Changing a minibinder against a DUF3168 domain-containing protein

The target is a DUF3168 domain-containing protein with this sequence: MIEEVILNYLRENAFSCYMSMPEKPSGNFCILEKTGDSPDEGIYTAMLAVQSYGSSDFSAAQLSHFVVQAMLDADTLPEIVSCDLVTEYNFPDTTRKRPRYQAVFSITHY

The starting minibinder has this sequence: NDEEEKEEIREELKFLRDQAQIIFQMAIYGLNQLKRYLEKINASGEVDLAGAIEFVEEVIEELKQEMDEVLEEFDELIDAV

Predicted starting complex, target first:
Amino acid sequence: MIEEVILNYLRENAFSCYMSMPEKPSGNFCILEKTGDSPDEGIYTAMLAVQSYGSSDFSAAQLSHFVVQAMLDADTLPEIVSCDLVTEYNFPDTTRKRPRYQAVFSITHY
Amino acid sequence: NDEEEKEEIREELKFLRDQAQIIFQMAIYGLNQLKRYLEKINASGEVDLAGAIEFVEEVIEELKQEMDEVLEEFDELIDAV
């Protein structure tokens, strides 16, 4: 639900964003994971991770910083009350040997 | 050696592909911000900005298409090394 709203938002802004690792990824891309969603009096708080992949640590960091910029503007969407950055860090994918950054957001939504 | 030089070229091409992709994404994001602003003003009913909004939408779609073409060209270059 909220993860689909965010997925569409990022895709509208030309991020190659997916809910799981694509079979043959090309270029930079993002993987979106929701880790929780908690109701409180008709409003929900979700924790959502965006994992940004690039061909180098530098490229992955660039993409992640831009994802953060875009995500901090997501409160312009009618479904979203607020979207806050919790943390952002270098998080290489050691299994696939790919440079990757992770940005975690706290999203208050209807 | 020759194989080592080819790997350096591939790495540089991948870096340039990443930079090109980010540049397109930044441009498209900026145009989406402009579009949202125009939509806000248009919704007031005081001016008619439907034509301007449509033009911005067309530019966004052209940039998305150009981005895909440029990235495909980089992929072809990387494969040919």

All structures and binding effects described here, however plausible, are computed predictions rather than measurements.

The first variant makes three changes in the binder's first helix: glutamine 25 to arginine, tyrosine 29 to tryptophan and glutamine 33 to asparagine. With these, the binder likely ranks far below the starting design, which remains the running best. Originally, binder Gln25 hydrogen-bonds to the backbone of target Ala14, Tyr29 lies against target Asn13, Phe66 and Ala70, and both Tyr29 and Gln33 hydrogen-bond to target Asp73. The variant cannot be placed reliably on the target, so its contacts are unknown, and no single change can be blamed.

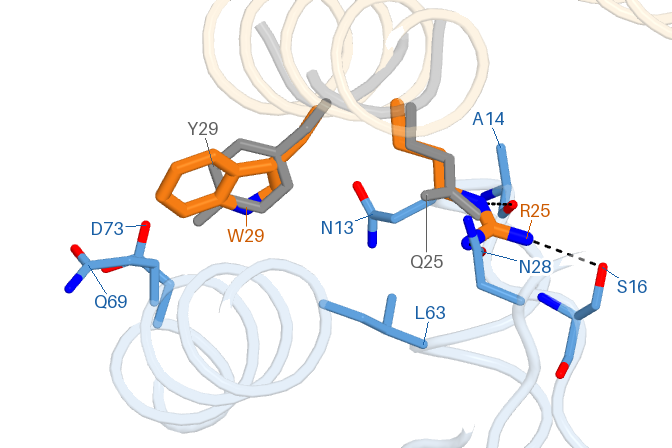
Glutamine 25 to arginine and tyrosine 29 to tryptophan near target Asn13, Ala14 and Asp73, with old side chains gray, new ones orange and target residues blue. The close-ups each come from a single predicted structure, whose polar contacts are dashed; only those that persist from model to model count as bonds in the text.

The next variant changes tyrosine 29 to leucine alone. The prediction marks this as affinity-reducing. Leucine keeps the contact with target Ala70 but gives up Asn13, Phe66 and the hydrogen bond to Asp73. New contacts elsewhere, including a salt bridge from binder Arg36 to target Asp73, do not compensate. Leucine may be too short to span this patch.

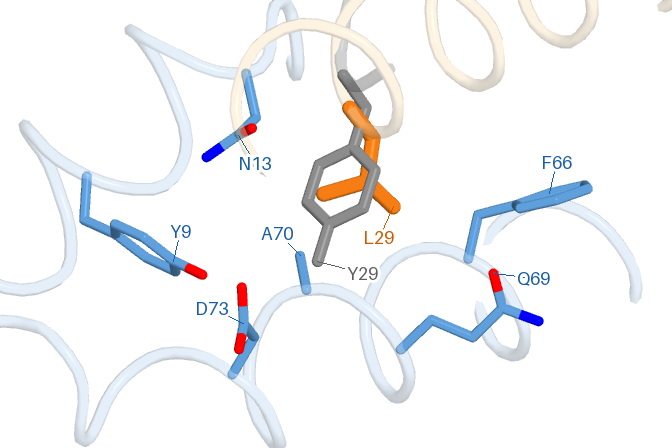
Tyrosine 29 to leucine, beside target Asn13, Phe66, Ala70 and Asp73.

Changing isoleucine 22 to leucine, in the first helix, amounts to a neutral change in the model. The side chain shifts from target Leu63 to Gln62 and Phe66, apparently trading one patch of nonpolar contact for a comparable one. Isoleucine stays.

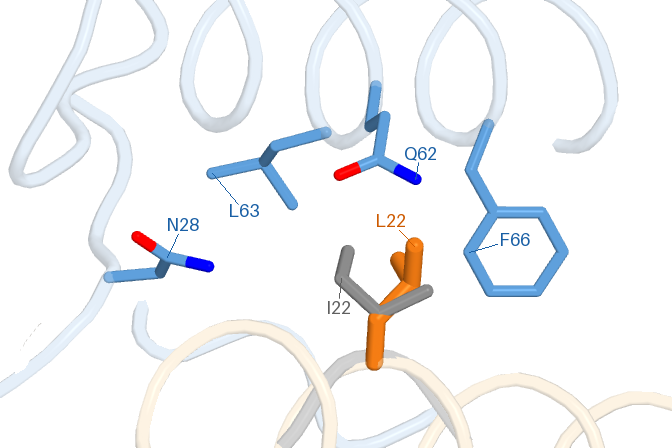
Isoleucine 22 to leucine, with target Gln62, Leu63 and Phe66.

Should aspartate 18 to tyrosine be adopted, the target is expected to be held far more weakly. From the first helix, binder Asp18 hydrogen-bonds to target Ser55 and Ser59 and to the Ser55 backbone. The tyrosine variant yields no trustworthy model of the complex, but a bulky ring seems a poor substitute for a small carboxylate that accepts bonds from hydroxyl and backbone groups.

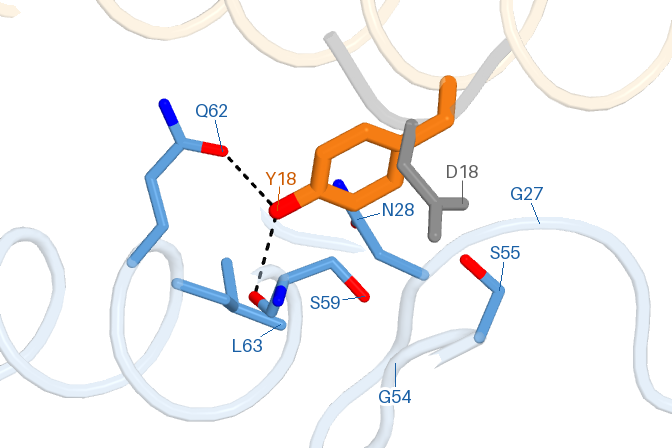
Aspartate 18 to tyrosine, near target Asn28, Ser55 and Ser59.

The variant changing binder phenylalanine 15 to tyrosine is predicted to engage the target about as strongly as the running best does. Either ring reaches from the first helix to rest against target Phe58, and the added hydroxyl finds no partner on the target. Phenylalanine is retained.

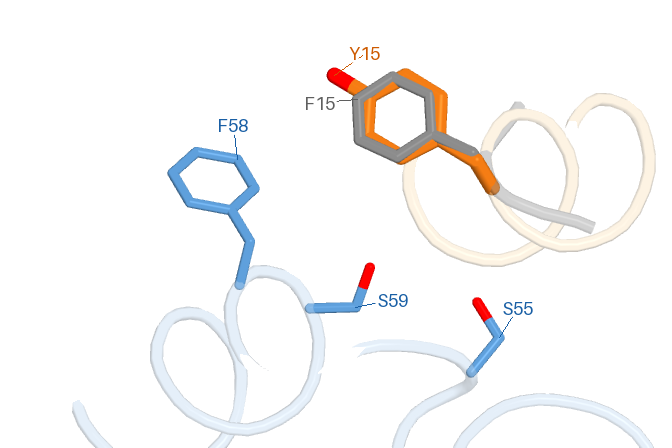
Binder phenylalanine 15 to tyrosine, with target Ser55, Phe58 and Ser59.

With arginine 17 to glutamine, also in the first helix, the binder likely ranks above the running best. Arginine lies against target Gly27, whereas glutamine only grazes Ser26 and Gly27. Farther away, binder Met67 gains contact with target Ala14. The local contacts do not explain the gain, though shedding a long, charged side chain with no salt bridge to the target may help. Gln17 is carried forward.

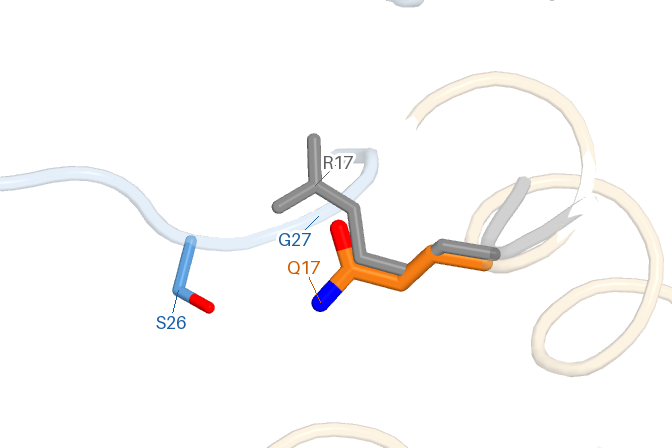
Arginine 17 to glutamine, beside target Ser26 and Gly27.

Aspartate 18 to tyrosine is now tried with Gln17 in place. Its computed effect is strongly affinity-reducing. This time the ring can be located, lying along target Gly27, Asn28, Gly54 and Ser55 and hydrogen-bonding to the Gly27 backbone. The bonds to target Ser55 and Ser59 disappear, and binder Phe15 leaves target Phe58. Covering these loops apparently cannot replace bonding to the serines.

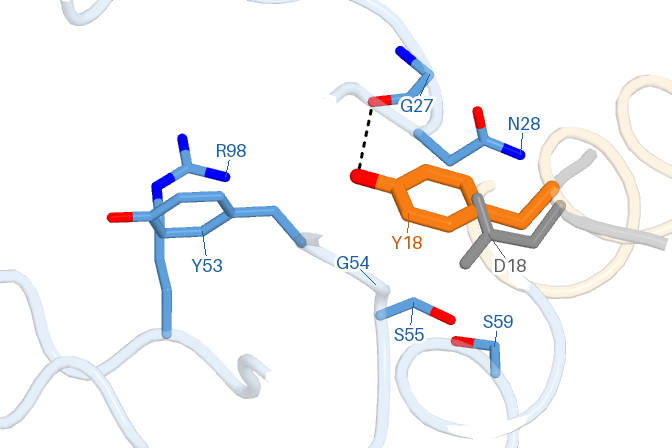
Aspartate 18 to tyrosine, among target Gly27, Asn28, Gly54, Ser55 and Ser59.

Glutamine 25 to isoleucine comes out as a predicted improvement. Glutamine hydrogen-bonds to target Asn28 and the Ala14 backbone while touching Ala14 and Phe66. Isoleucine gives up those bonds and settles against target Ala14 and Phe15. Nearby, binder Ile22 gains target Phe66, and binder Tyr29 trades target Asn13 and Phe66 for Gln69. A polar group must shed water to enter an interface, so its hydrogen bonds may be worth less on this largely nonpolar patch than a well-fitting hydrocarbon. Ile25 joins the running best.

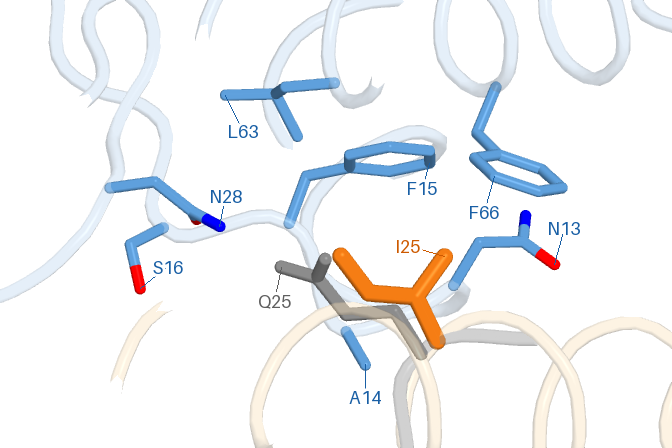
Glutamine 25 to isoleucine, with target Ala14, Phe15, Asn28 and Phe66.

If isoleucine 28 is changed to valine in the binder's first helix, the modelled hold on the target is about equally tight. Both branched side chains touch target Asn13 and Ala14, suggesting that isoleucine's extra carbon adds little. The change is not kept.

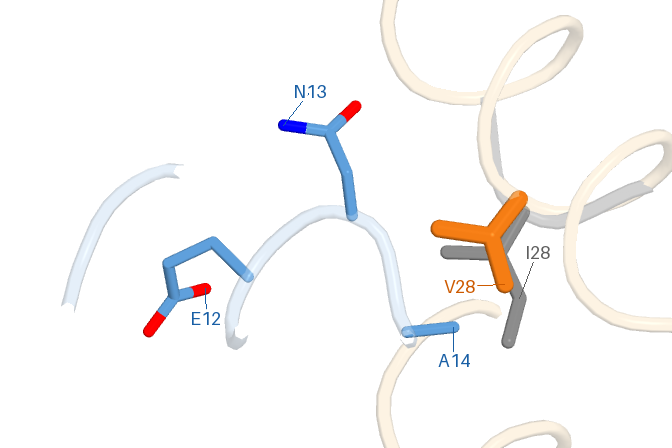
Isoleucine 28 to valine, near target Glu12, Asn13 and Ala14.

The isoleucine 25 to alanine variant is predicted to engage the target less strongly than the running best does. Alanine touches target Phe66 in place of Ala14 and Phe15, and binder Ile22 loses target Leu63 and Phe66. A methyl group probably fills too little of this space to support the surrounding packing, so isoleucine stays.

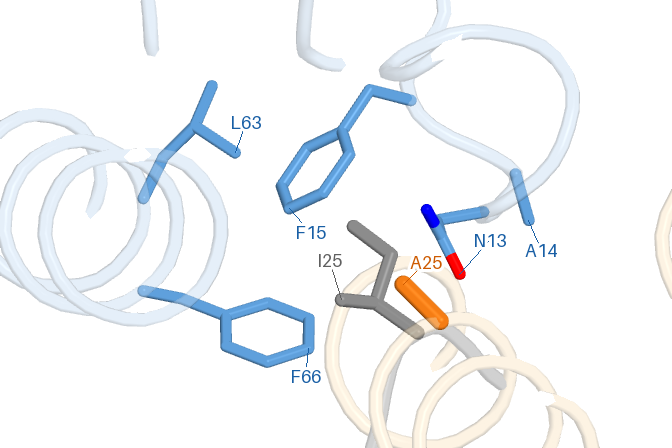
Isoleucine 25 to alanine, beside target Ala14, Phe15, Leu63 and Phe66.

With glutamine 19 to serine, in the first helix, the binder likely ranks alongside the running best. Glutamine hydrogen-bonds to target Gln62, while the shorter serine makes no lasting contact, and binder Tyr29 regains target Asn13. The bond to Gln62 appears dispensable, perhaps because water serves as well. Gln19 remains in the binder.

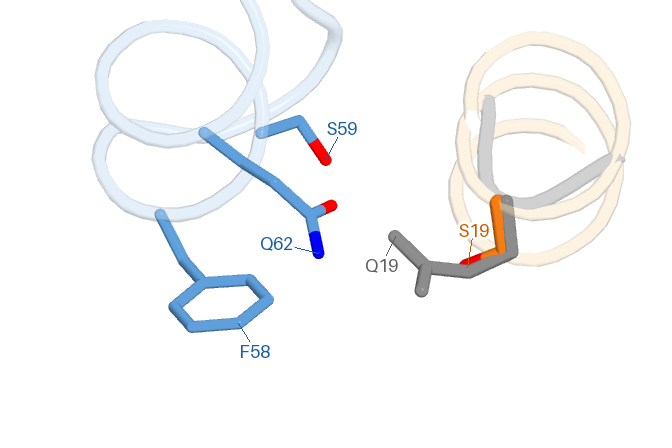
Glutamine 19 to serine, with target Phe58, Ser59 and Gln62.

Isoleucine 22 to aspartate is classed as affinity-reducing in the prediction. Here isoleucine touches target Gln62, Leu63 and Phe66, of which aspartate keeps only Phe66. Binder Phe15 also loses target Phe58. Unlike leucine, aspartate brings a charge to a mostly hydrophobic stretch of target helix, where removing its water is likely to be costly.

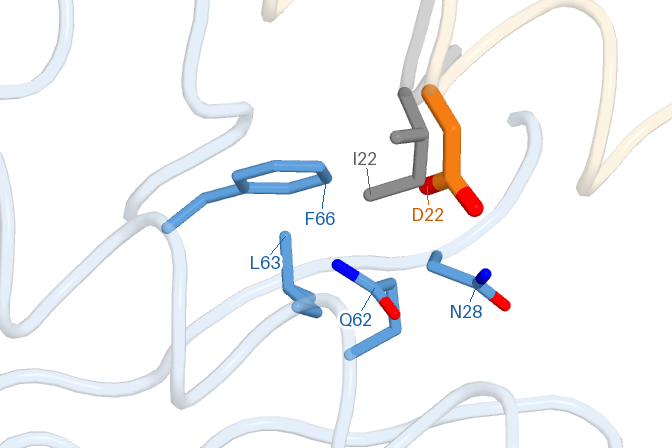
Isoleucine 22 to aspartate, near target Gln62, Leu63 and Phe66.

For glutamine 21 to alanine, in the first helix, the computed result is a neutral change. Glutamine lies against target Gly27 and Asn28 and hydrogen-bonds to Asn28, including its backbone. Alanine scarcely reaches Asn28, though binder Asp18 now rests against it. Even a well-connected polar residue can evidently add little on balance. The running best keeps Gln21.

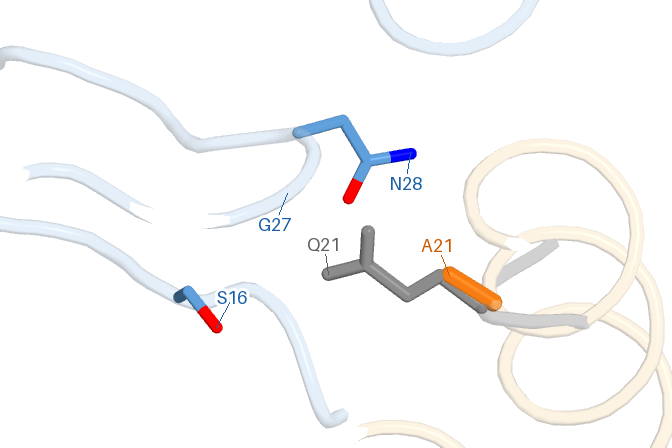
Glutamine 21 to alanine, with target Ser16, Gly27 and Asn28.

Should glutamine 17 to alanine be adopted, the target is predicted to be held much more weakly. In the running best, Gln17 rests on target Gly27, while alanine has no stable contact. Binder Asp18 and Gln21 also lose hydrogen bonding to target Asn28, and Gln21 parts from Gly27. Glutamine may help seat its neighbors on this loop, although the contacts only partly explain so large a drop.

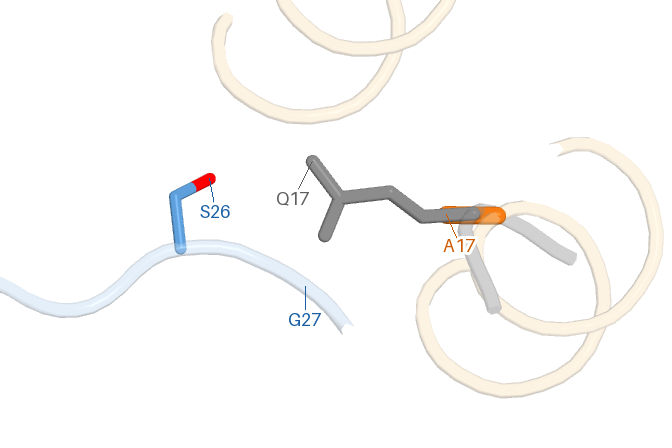
Glutamine 17 to alanine, beside target Ser26 and Gly27.

The variant changing lysine 64 to leucine, in the second helix, is expected to engage the target about as strongly as the running best does. Lysine touches target Glu12 and hydrogen-bonds to its backbone, whereas leucine meets target Ala14. The exchange of polar for nonpolar contact seems even, and this variant is not carried forward.

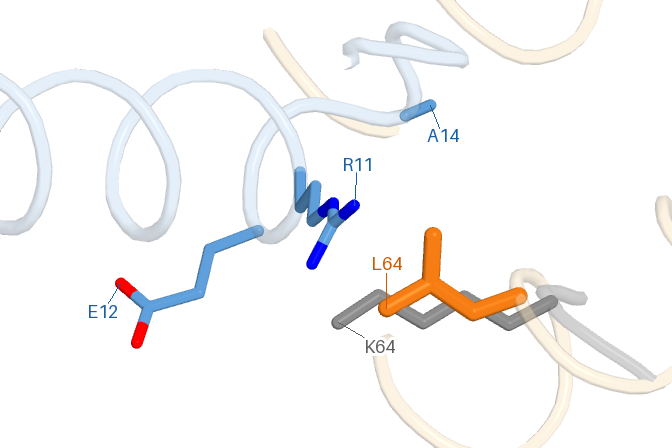
Lysine 64 to leucine, near target Arg11, Glu12 and Ala14.

With methionine 67 to glutamate, also in the second helix, the binder likely ranks below the running best. Methionine covers target Ala14, but glutamate hardly meets it, and binder Arg36 loses contact with target Thr76. The methyl group of Ala14 offers a carboxylate nothing to pair with, which plausibly favors methionine.

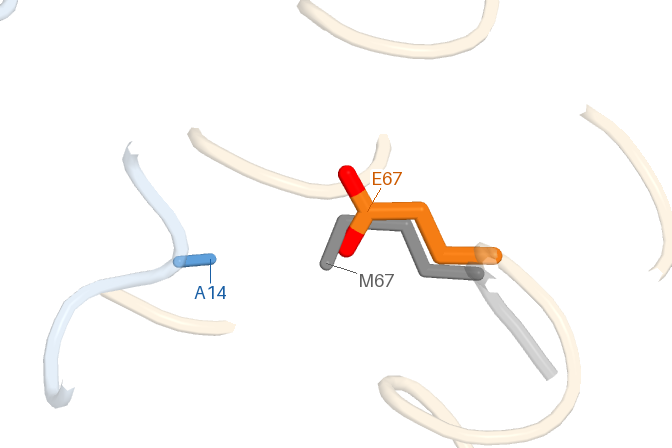
Methionine 67 to glutamate, with target Ala14.

Aspartate 18 to isoleucine is computed to be strongly affinity-reducing. Isoleucine touches target Gly27, Asn28, Gly54, Ser55 and Ser59, but its side chain cannot reproduce aspartate's hydrogen bonds to the serines or to the Asn28 and Ser55 backbones. Together with the tyrosine variants, this suggests that the site needs well-placed hydrogen-bond acceptors more than it needs filling.

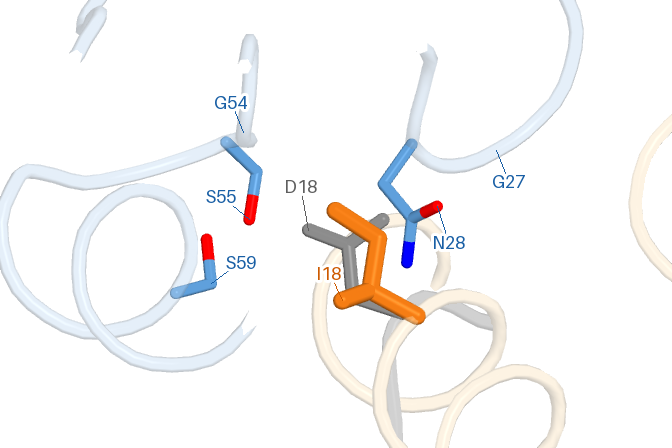
Aspartate 18 to isoleucine, among target Gly27, Asn28, Gly54, Ser55 and Ser59.

The next variant combines tyrosine 29 to methionine, glutamine 33 to arginine and lysine 64 to leucine. Taken together, they are a predicted improvement, and all three enter the running best. Met29 gives up tyrosine's hydrogen bond to target Asp73, keeps Gln69 and Ala70, and adds target Asn13 and Phe15. Arg33 replaces glutamine's hydrogen bond to Asp73 with a salt bridge, and Leu64 again trades target Glu12 for Ala14. Flexible methionine may follow the surface while arginine satisfies the nearby charge. Leu64 alone appears neutral and the other two changes are not isolated, so the credit belongs to the combination.

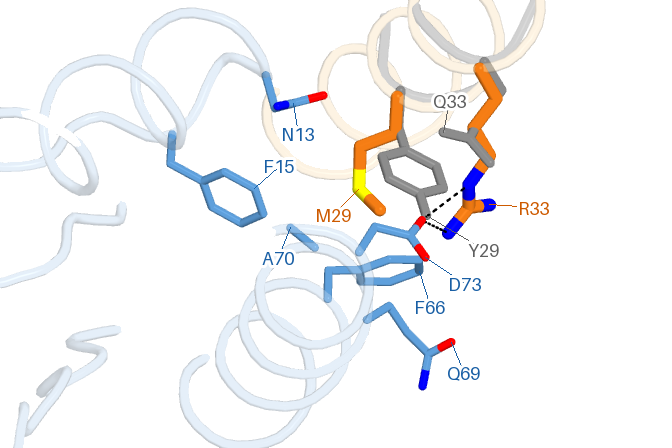
Tyrosine 29 to methionine and glutamine 33 to arginine, with target Asn13, Phe15, Gln69, Ala70 and Asp73.

If isoleucine 25 is changed to leucine, the target is expected to be held more weakly. Isoleucine now touches target Ala14, Phe15 and Phe66, and leucine keeps the aromatic rings but loses Ala14. Because these side chains are the same size, the difference probably lies in shape, with isoleucine branching closer to the backbone. Ile25 stays.

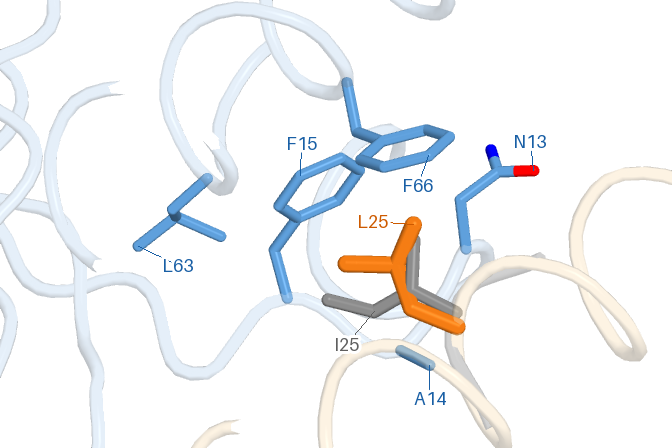
Isoleucine 25 to leucine, beside target Ala14, Phe15 and Phe66.

The best design overall carries arginine 17 to glutamine, glutamine 25 to isoleucine, tyrosine 29 to methionine, glutamine 33 to arginine and lysine 64 to leucine. It is predicted to be a far better binder than the starting design, and its interface is modelled with confidence.

Its sequence is: NDEEEKEEIREELKFLQDQAQIIFIMAIMGLNRLKRYLEKINASGEVDLAGAIEFVEEVIEELLQEMDEVLEEFDELIDAV

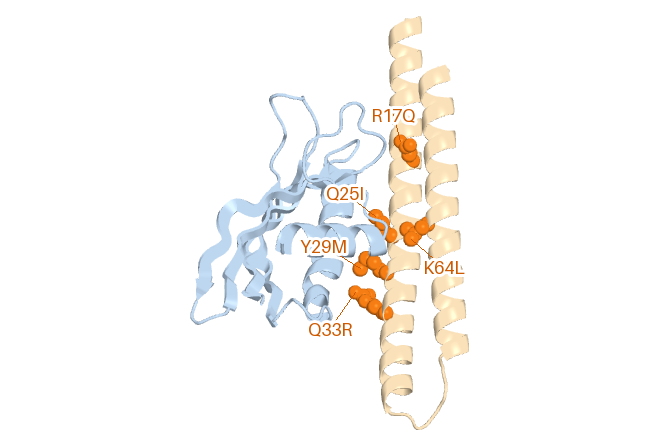
The whole final complex, with the target pale blue, the binder pale orange and the side chains that differ from the start as orange spheres.

Against this target, the predictions favor a binder whose first helix offers a polar anchor, a hydrophobic middle and a positively charged end. The anchor is binder Asp18, bonded to target Ser55, Ser59 and nearby backbone. Beside it, glutamine at position 17 suits the target's Gly27 loop better than arginine and far better than alanine.

In the middle, the predictions favor isoleucine or leucine at binder position 22 and isoleucine in particular at 25, covering target Ala14, Phe15, Leu63 and Phe66, with binder Met67 reaching Ala14 from the second helix. Binder Met29, Arg33 and Leu64 are favored as a set, in which Arg33 joins Arg36 in pairing with target Asp73. There appears to be more freedom at binder positions 15, 19, 21, 28 and 64, where the single changes tried make little difference.

The predictions argue against replacing binder Asp18 with an aromatic or aliphatic residue, placing a negative charge at 22 or 67, trimming 17 or 25 to alanine, using leucine at 25 or 29, and combining Arg25, Trp29 and Asn33.